User: How does this starting minibinder sit on its target, mitogen-activated protein kinase 1 from green plants?

Target: MRRAAWVGPVGARGSAKNLDNQEKVAIKKIANAFDNVIDAKRTLREIMLLRHLGHENIVTIKDIIPPTHRDAFKDLYVVYELMDTDLHQIIRSPQPLSNDHSQYFLYQLLRGLKYIHSANILHRDLKPSNLLVNANCDLKICDFGLARTRCV

Starting design: MEFDPSDPKGQLLFLILIILYFEERGGFDASALLKVVMRHFRSGRPITLEEFMAKFEAAEEEDRRRRRR

This is the structural model for those sequences.
């Protein structure tokens, strides 16, 4: 395992700090990743797609942490770049959203979609909670577990 | 429902729903959609769903015609 300290909530996603470079990252635990063939295929598809895709509006896998000796074939830990919030939280917030920010988020979403569609990939699970946003208002599409090749 | 520049949160949610709808049907021309969205934001005026869809279909047809020429 890379030298990351777990500092986020327990669950599917949490935050951690890479102690080697002080970079904050998100760690997604995939419990029992190899127990169910359907779920394992979804997980592998997401990892393969995200490692193949490269775009500023698509979430980046930074590392895949190998299982410990006792957990060798049970749990999988995927390290992503850390994002501060998502559009679901922004939309539900009582704080107003400016037209400029709305236009910037939509522009970035459509840039990311243009990129993945050009690679014959359909995301198929676009919702506000899958559109991550950082403090600089950068938007990144995440959660490719339901993605499929476009039938042309 | 309308695309209303005075309701930026509503516009975000509405466009995300449209994008999901078209992805479930095999995809869409993202460049055409971007053009219509940016023109709408620049106009500063509300647009109905029906008018928006008509403009999007026209932009897709325009792109298809350019590719055939």
């Amino acid at each position: 395992m890379r030298r990351a300290a777990w500092v986020g909530p327990v669950g599917a996603r949490g935050s951690a700090k890479n102690l080697d470079n002080q970079e904050k990252v998100a760690i997604k635990k995939i419990a029992n990743a190899f127990d169910n063939v359907i779920d394992a295929k979804r997980t592998l598809r997401e990892i393969m797609l995200l490692r193949h895709l490269g775009h500023e509006n698509i979430v980046t896998i930074k590392d895949i942490i190998p299982p410990t000796h006792r957990d060798a074939f049970k749990d999988l830990y995927v390290v992503y770049e850390l994002m501060d919030t998502d559009l679901h939280q922004i939309i539900r917030s009582p704080q107003p959203l400016s037209n400029d920010h709305s236009q910037y988020f939509l522009y970035q979403l459509l840039r990311g979609l243009k990129y993945i569609h050009s690679a014959n990939i359909l995301h198929r699970d676009l919702k506000p909670s899958n559109l991550l946003v950082n403090a600089n208002c950068d938007l990144k599409i995440c959660d490719f577990g339901l993605a499929r090749t476009r039938c042309v | 429902m309308e695309f209303d520049p005075s309701d930026p949160k509503g516009q975000l949610l509405f466009l995300i729903l449209i994008i999901l709808y078209f992805e479930e049907r095999g995809g869409f021309d993202a460049s055409a959609l971007l053009k219509v969205v940016m023109r709408h934001f620049r106009s500063g005026r509300p647009i109905t769903l029906e008018e928006f869809m008509a403009k999007f279909e026209a932009a897709e047809e325009e792109d298809r015609r350019r590719r055939r020429r």

Expert: All structures and outcomes here are computed predictions, not assay measurements. The binder lays two helices against the kinase. In the first, L12, L15 and I16 cover a hydrophobic patch including target F105, L106 and L131. Binder K9 hydrogen-bonds to the backbone of target I90, S93 and Q95, while E23 bonds to target H117 and the backbone of H123 and R124. The second helix rests L33, L34, V37 and F41 along target Q103, L106, Y107 and L110.

The binder ends at residue 69, so higher numbers always belong to the target. Each variant is compared with the reference, the best design so far.

User: Binder I16 packs against target K127, P128 and L131. What does I16S do?

Expert: Predicted binding is weaker. Serine loses those contacts and only grazes L106 and L109, probably because it is too small and polar to fill this hydrophobic site. The starting design remains the reference.

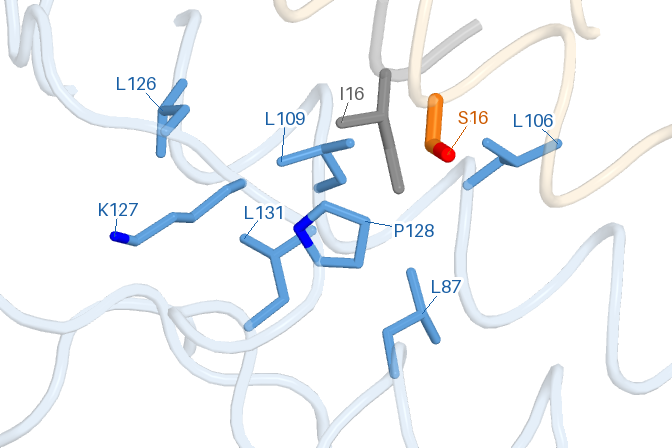
I16S near target K127, P128 and L131, with the old side chain gray, the new one orange and target residues blue. Here and below, any dashes link polar atoms that lie close in one sampled model; the discussion ignores those that don't recur across predictions.

User: S31, in the second helix, hydrogen-bonds to target K114. What about S31E?

Expert: The modelled interaction gets stronger. Glutamate forms a salt bridge with K114, and the charge pairing likely explains the gain, even though E23 stops packing on H117. S31E enters the reference.

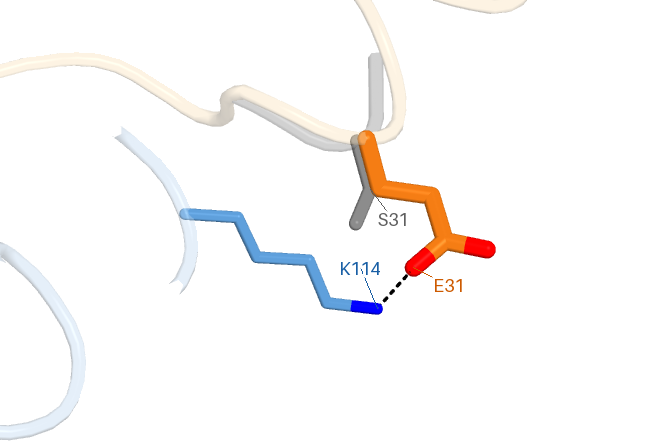
S31E beside target K114.

User: Besides its hydrogen bonds, E23 packs on target L122, H123 and L126. Loop residue F28 lies against L110 and H117. How does E23D/F28N fare?

Expert: Predicted binding is much weaker, with no reliable placement of the binder. Aspartate shortens the reach of position 23 and asparagine removes an aromatic surface, so either could be responsible. Neither is kept.

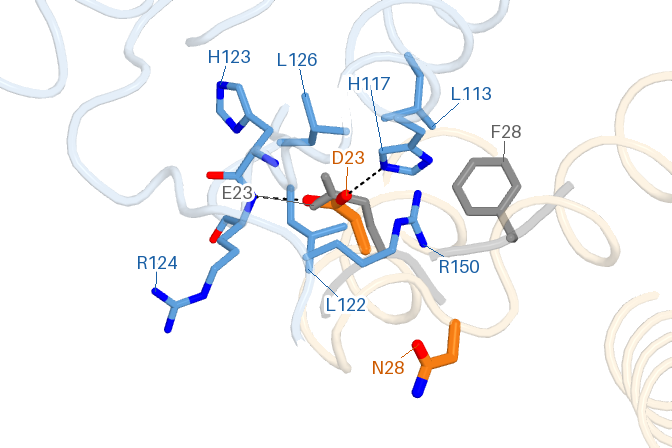
E23D/F28N with target H117, L122, H123, R124 and L126.

User: F41, in the second helix, contacts target N99, Q103 and L106. What happens with E23D/F41M?

Expert: Again the modelled interaction gets much weaker, and the binding pose is uncertain. The shared E23D casts suspicion on the shorter acid, although F41M may contribute. The reference stands.

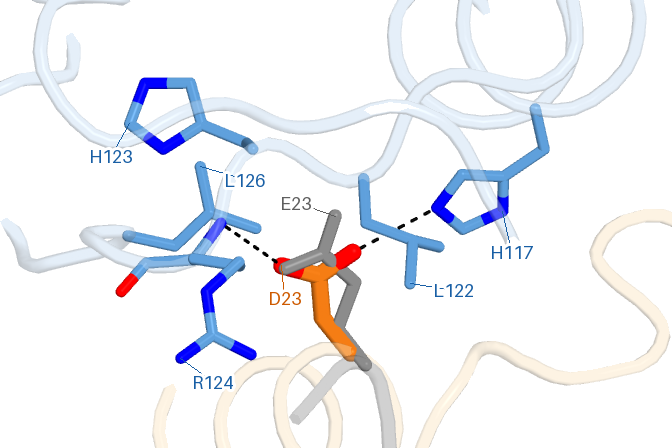
E23D among target H117, L122, H123, R124 and L126.

User: I19, in the first helix, touches target L110. And I19L/F41M?

Expert: This pair weakens predicted binding and is dropped. L19 reaches L109 and L113 as well as L110, but M41 retains only Q103, and F28 leaves L110. Methionine may fill the ring's space poorly, though the mutations' effects cannot be separated.

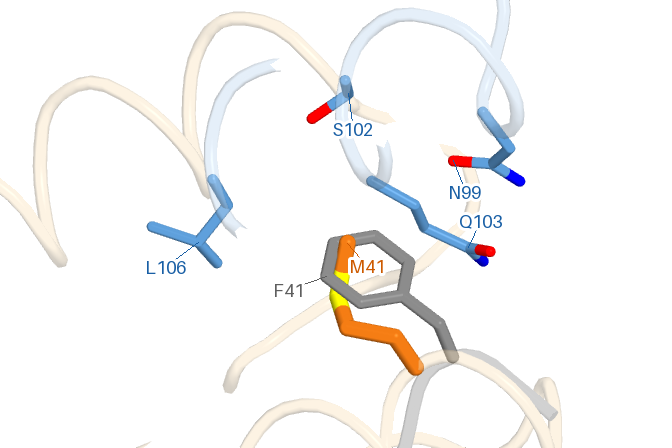
F41M near target N99, S102, Q103 and L106.

User: L34, in the second helix, rests on target Y107 and L110. What comes of L34A/F41M?

Expert: The modelled interaction gets weaker, so the reference is unchanged. Alanine keeps L110 but loses Y107. Here M41 packs on S102, Q103 and L106 and makes a backbone hydrogen bond to Q103, while E23 loses L126 and F28 loses L110. Reduced hydrophobic packing is a plausible cause.

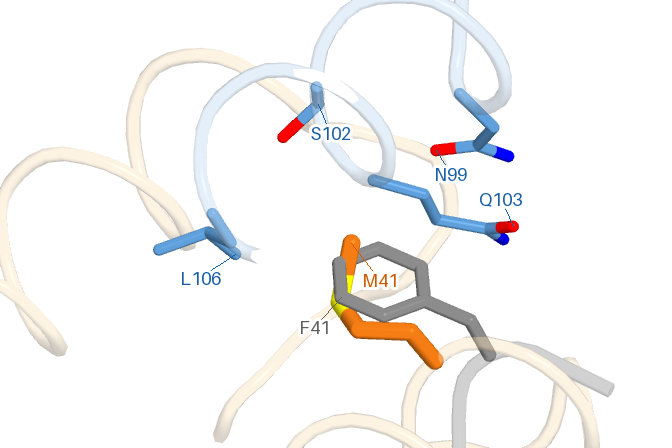
F41M with target N99, S102, Q103 and L106.

User: In the first helix, L15 meets target L106 and I19 meets L110. What about L15W/I19V?

Expert: Predicted binding is weaker, and neither is retained. Tryptophan still packs only on L106, while valine merely brushes the nearby leucines. E23 also loses its H123 packing and its bond to the R124 backbone. More bulk at one position and less at the other may unsettle the helix's fit.

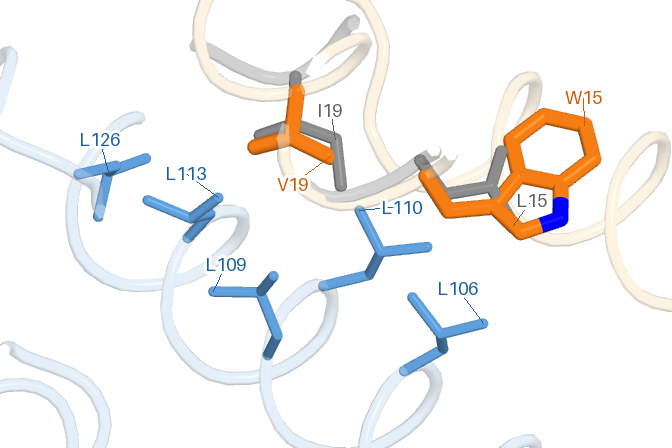
L15W/I19V facing target L106, L109, L110, L113 and L126.

User: Returning to E23 and F28, which both contact target H117, what does E23I/F28V do?

Expert: It makes the modelled interaction much weaker and leaves no dependable pose. Isoleucine cannot form glutamate's side-chain hydrogen bonds, and valine offers less surface than phenylalanine. Both could matter, and both are discarded.

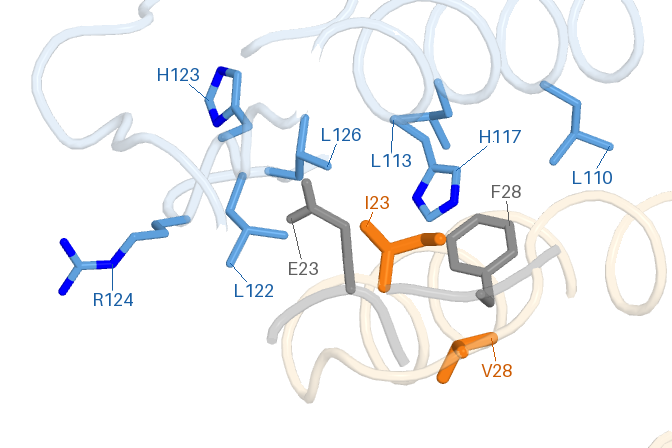
E23I/F28V near target L110, H117, H123 and R124.

User: L12 nestles among target L87, I91, F105 and L106, while E24, further along its helix, just brushes R124. How about L12D/E24G?

Expert: Predicted binding is far weaker, and the binder has no trustworthy position. Burying a charge among hydrophobic side chains is probably costly, and glycine may also loosen the helix. The reference stays.

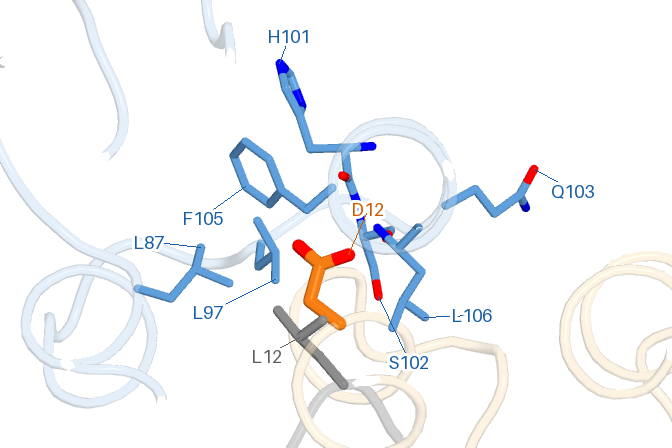
L12D near target L87, F105 and L106, with the variant superimposed on the reference pose.

User: D29, in the loop before the second helix, has no consistent target contact. What does D29V change?

Expert: The modelled interaction gets much weaker, with no reliable pose, and the mutation is dropped. Contacts do not explain this. Aspartate often caps the start of a helix, so valine may disturb the binder's own shape.

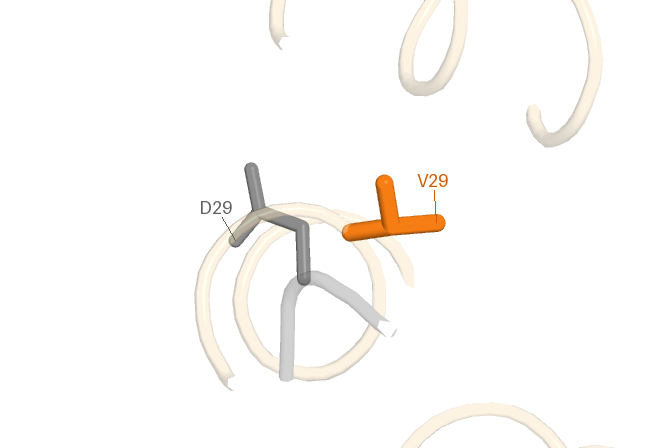
D29V superimposed on the reference pose, with no target residue close enough to draw.

User: What about L34A alone, at the leucine touching target Y107 and L110?

Expert: Predicted binding is weaker. Alanine again holds L110 and loses Y107, suggesting that leucine's reach to the tyrosine matters independently of position 41. L34 stays.

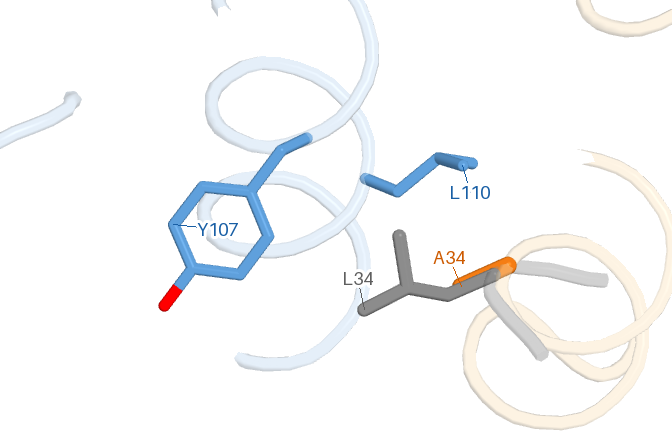
L34A beside target Y107 and L110.

User: L20, in the first helix, packs on target L126, and M38, in the second, grazes Q103. How does L20I/M38R do?

Expert: The modelled interaction gets stronger. I20 keeps L126, and R38 lightly touches Q103 and Y107. Elsewhere, Q11 gains a hydrogen bond to N99 and E23 regains packing on H117, while I16 loses K127. A subtle reseating may be responsible, but neither mutation can be credited alone. Both join S31E in the reference.

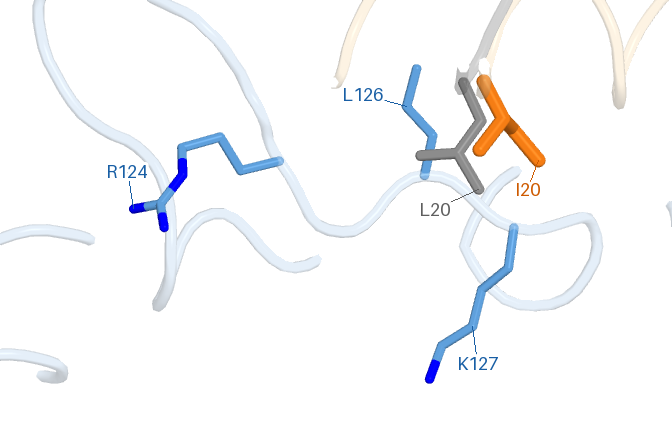
L20I near target R124, L126 and K127.

User: A30 packs on target K114, and E31 forms the salt bridge to it. What about A30V/E31R?

Expert: Predicted binding is about the same. Valine adds contact with L110, while arginine puts a positive charge near K114. F28 loses H117 and L33 loses L110. The valine's packing may offset these costs, or the salt bridge may be dispensable here. The reference is kept.

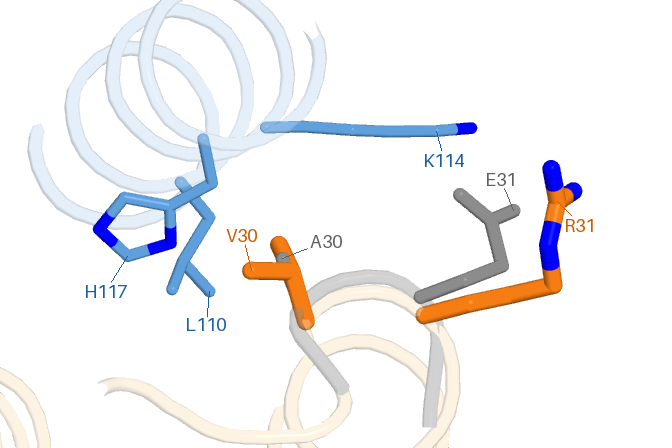
A30V/E31R with target L110, K114 and H117.

User: R25, in the first helix, has no steady target contact, and F41 now touches N99, S102, Q103 and L106. And R25N/F41M?

Expert: The modelled interaction gets much weaker, and the pair is set aside. N25 makes no steady contact either, M41 loses S102 and L106, and the backbone of binder G26 loses a hydrogen bond to target R150. Earlier F41M variants that kept a pose suffer less, so R25N may add harm by altering the adjacent loop.

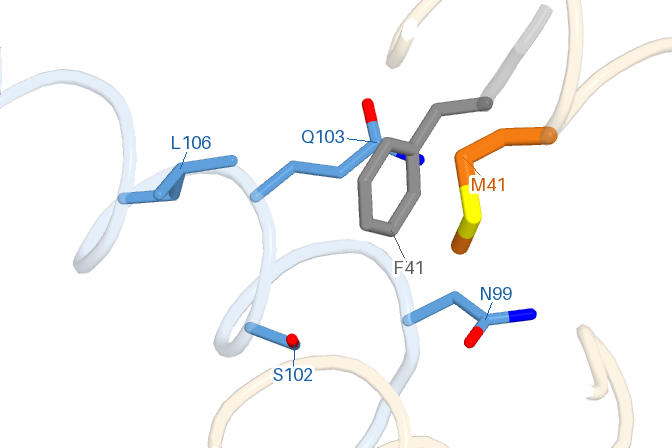
F41M alongside target N99, S102, Q103 and L106.

User: With E23 bonded around target H117 and F41 lying on L106, what does E23Q/F41E do?

Expert: Predicted binding is much weaker, with no convincing pose. Glutamine keeps the length of position 23 but removes its charge, while glutamate brings a charge next to L106. Either might disrupt the interface, and neither is carried forward.

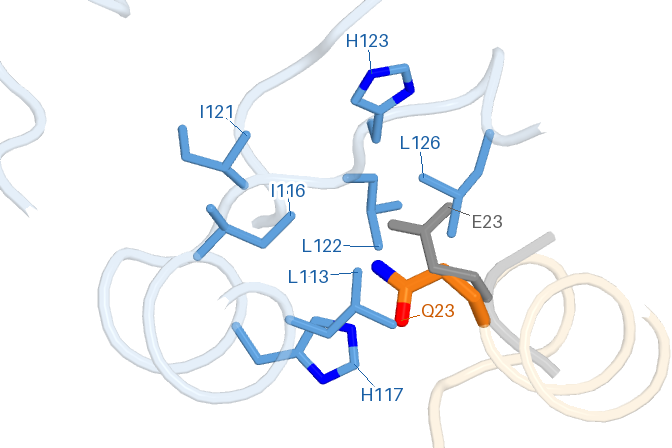
E23Q near target H117, L122, H123 and L126.

User: Loop residue I47 and terminal R69 have no steady target contacts. What happens with I47L/R69Q?

Expert: The modelled interaction gets stronger, and both enter the reference. Neither new residue makes a steady target contact, though E31 now packs against K114 as well as pairing with its charge. The contacts offer little explanation, and the effect may be indirect.

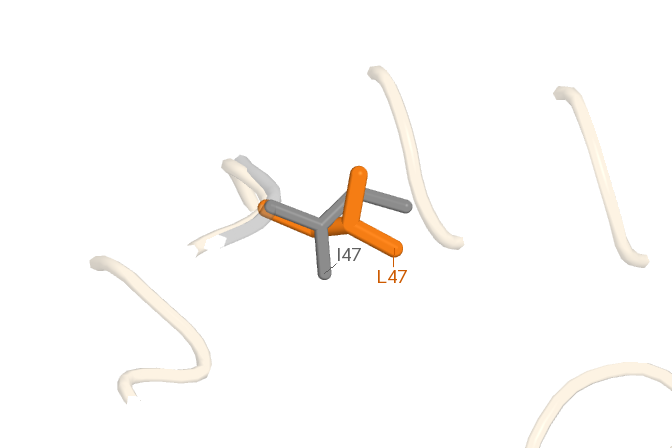
I47L, with no target residue near enough to show.

User: L34 still touches target Y107 and L110, while loop residue R45 has no regular contact. How does L34A/R45E fare?

Expert: Predicted binding is weaker, so the reference holds. Alanine loses Y107 and only skims L110, and E45 makes no steady contact. This fits the cost of L34A alone, leaving the role of R45E unclear.

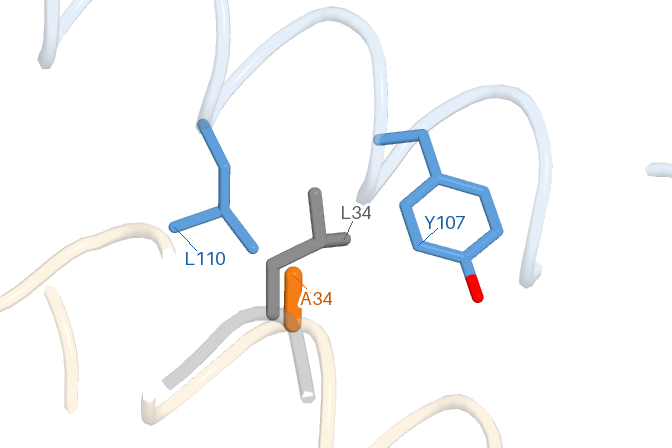
L34A facing target Y107 and L110.

User: E23 retains its bonds to target H117, H123 and R124, and E61, in the third helix, has no steady contact. What about E23D/E61A?

Expert: The modelled interaction gets much weaker, and neither is kept. D23 still bonds to H117 and the R124 backbone and packs on L126, but loses the H123 backbone bond and packing on H117, L122 and H123. Q11 also loses N99, and A61 makes no steady contact. Aspartate seems too short to engage the whole site, although E23D is never tested alone.

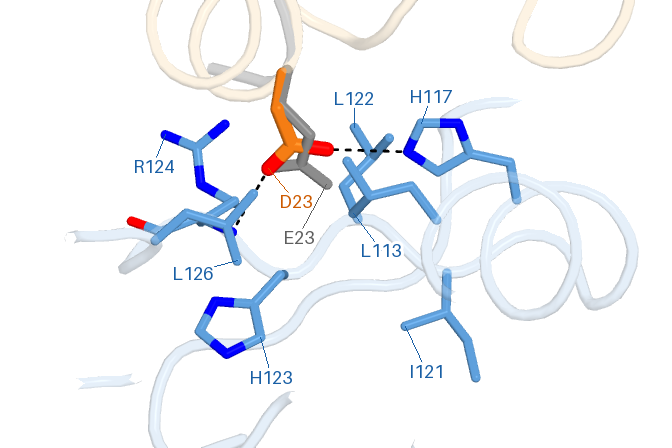
E23D with target H117, L122, H123, R124 and L126.

User: Which design comes out best overall?

Expert: The one carrying L20I/S31E/M38R/I47L/R69Q. Its predicted binding is much stronger than the starting design's, and its interface is modelled with confidence.

Final design: MEFDPSDPKGQLLFLILIIIYFEERGGFDAEALLKVVRRHFRSGRPLTLEEFMAKFEAAEEEDRRRRRQ

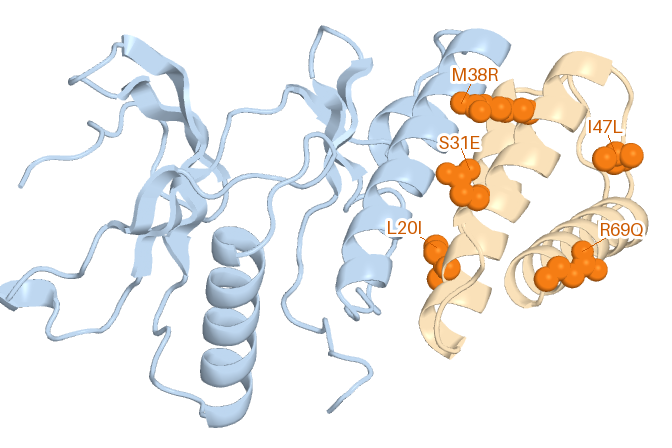
The whole final complex, with the target pale blue, the binder pale orange and side chains that differ from the start as orange spheres.

User: What does this target want from a binder?

Expert: The predictions favor a hydrophobic face with polar anchors at its ends. Binder L12, L15, I16, I19 and I20 cover the patch around target F105, L106, L110, L126 and L131, supported by F28, L34 and F41. Single mutations show the value of a large nonpolar side chain at 16 and 34. The case for leucine at 12 and phenylalanine at 28 and 41 rests on paired mutations.

At one end, glutamate at 23 appears to suit H117 and the backbone of H123 and R124, since every variant replacing it has much weaker predicted binding, though each carries a second mutation. At the other, K9 bonds to the target backbone in the final model, but is never varied. Glutamate at 31 is favored over serine beside K114, although arginine is tolerated alongside V30.

The predictions argue against shrinking the hydrophobic contacts, putting charges into that face or shortening E23. They also favor keeping D29, which matters despite having no steady contact with the target.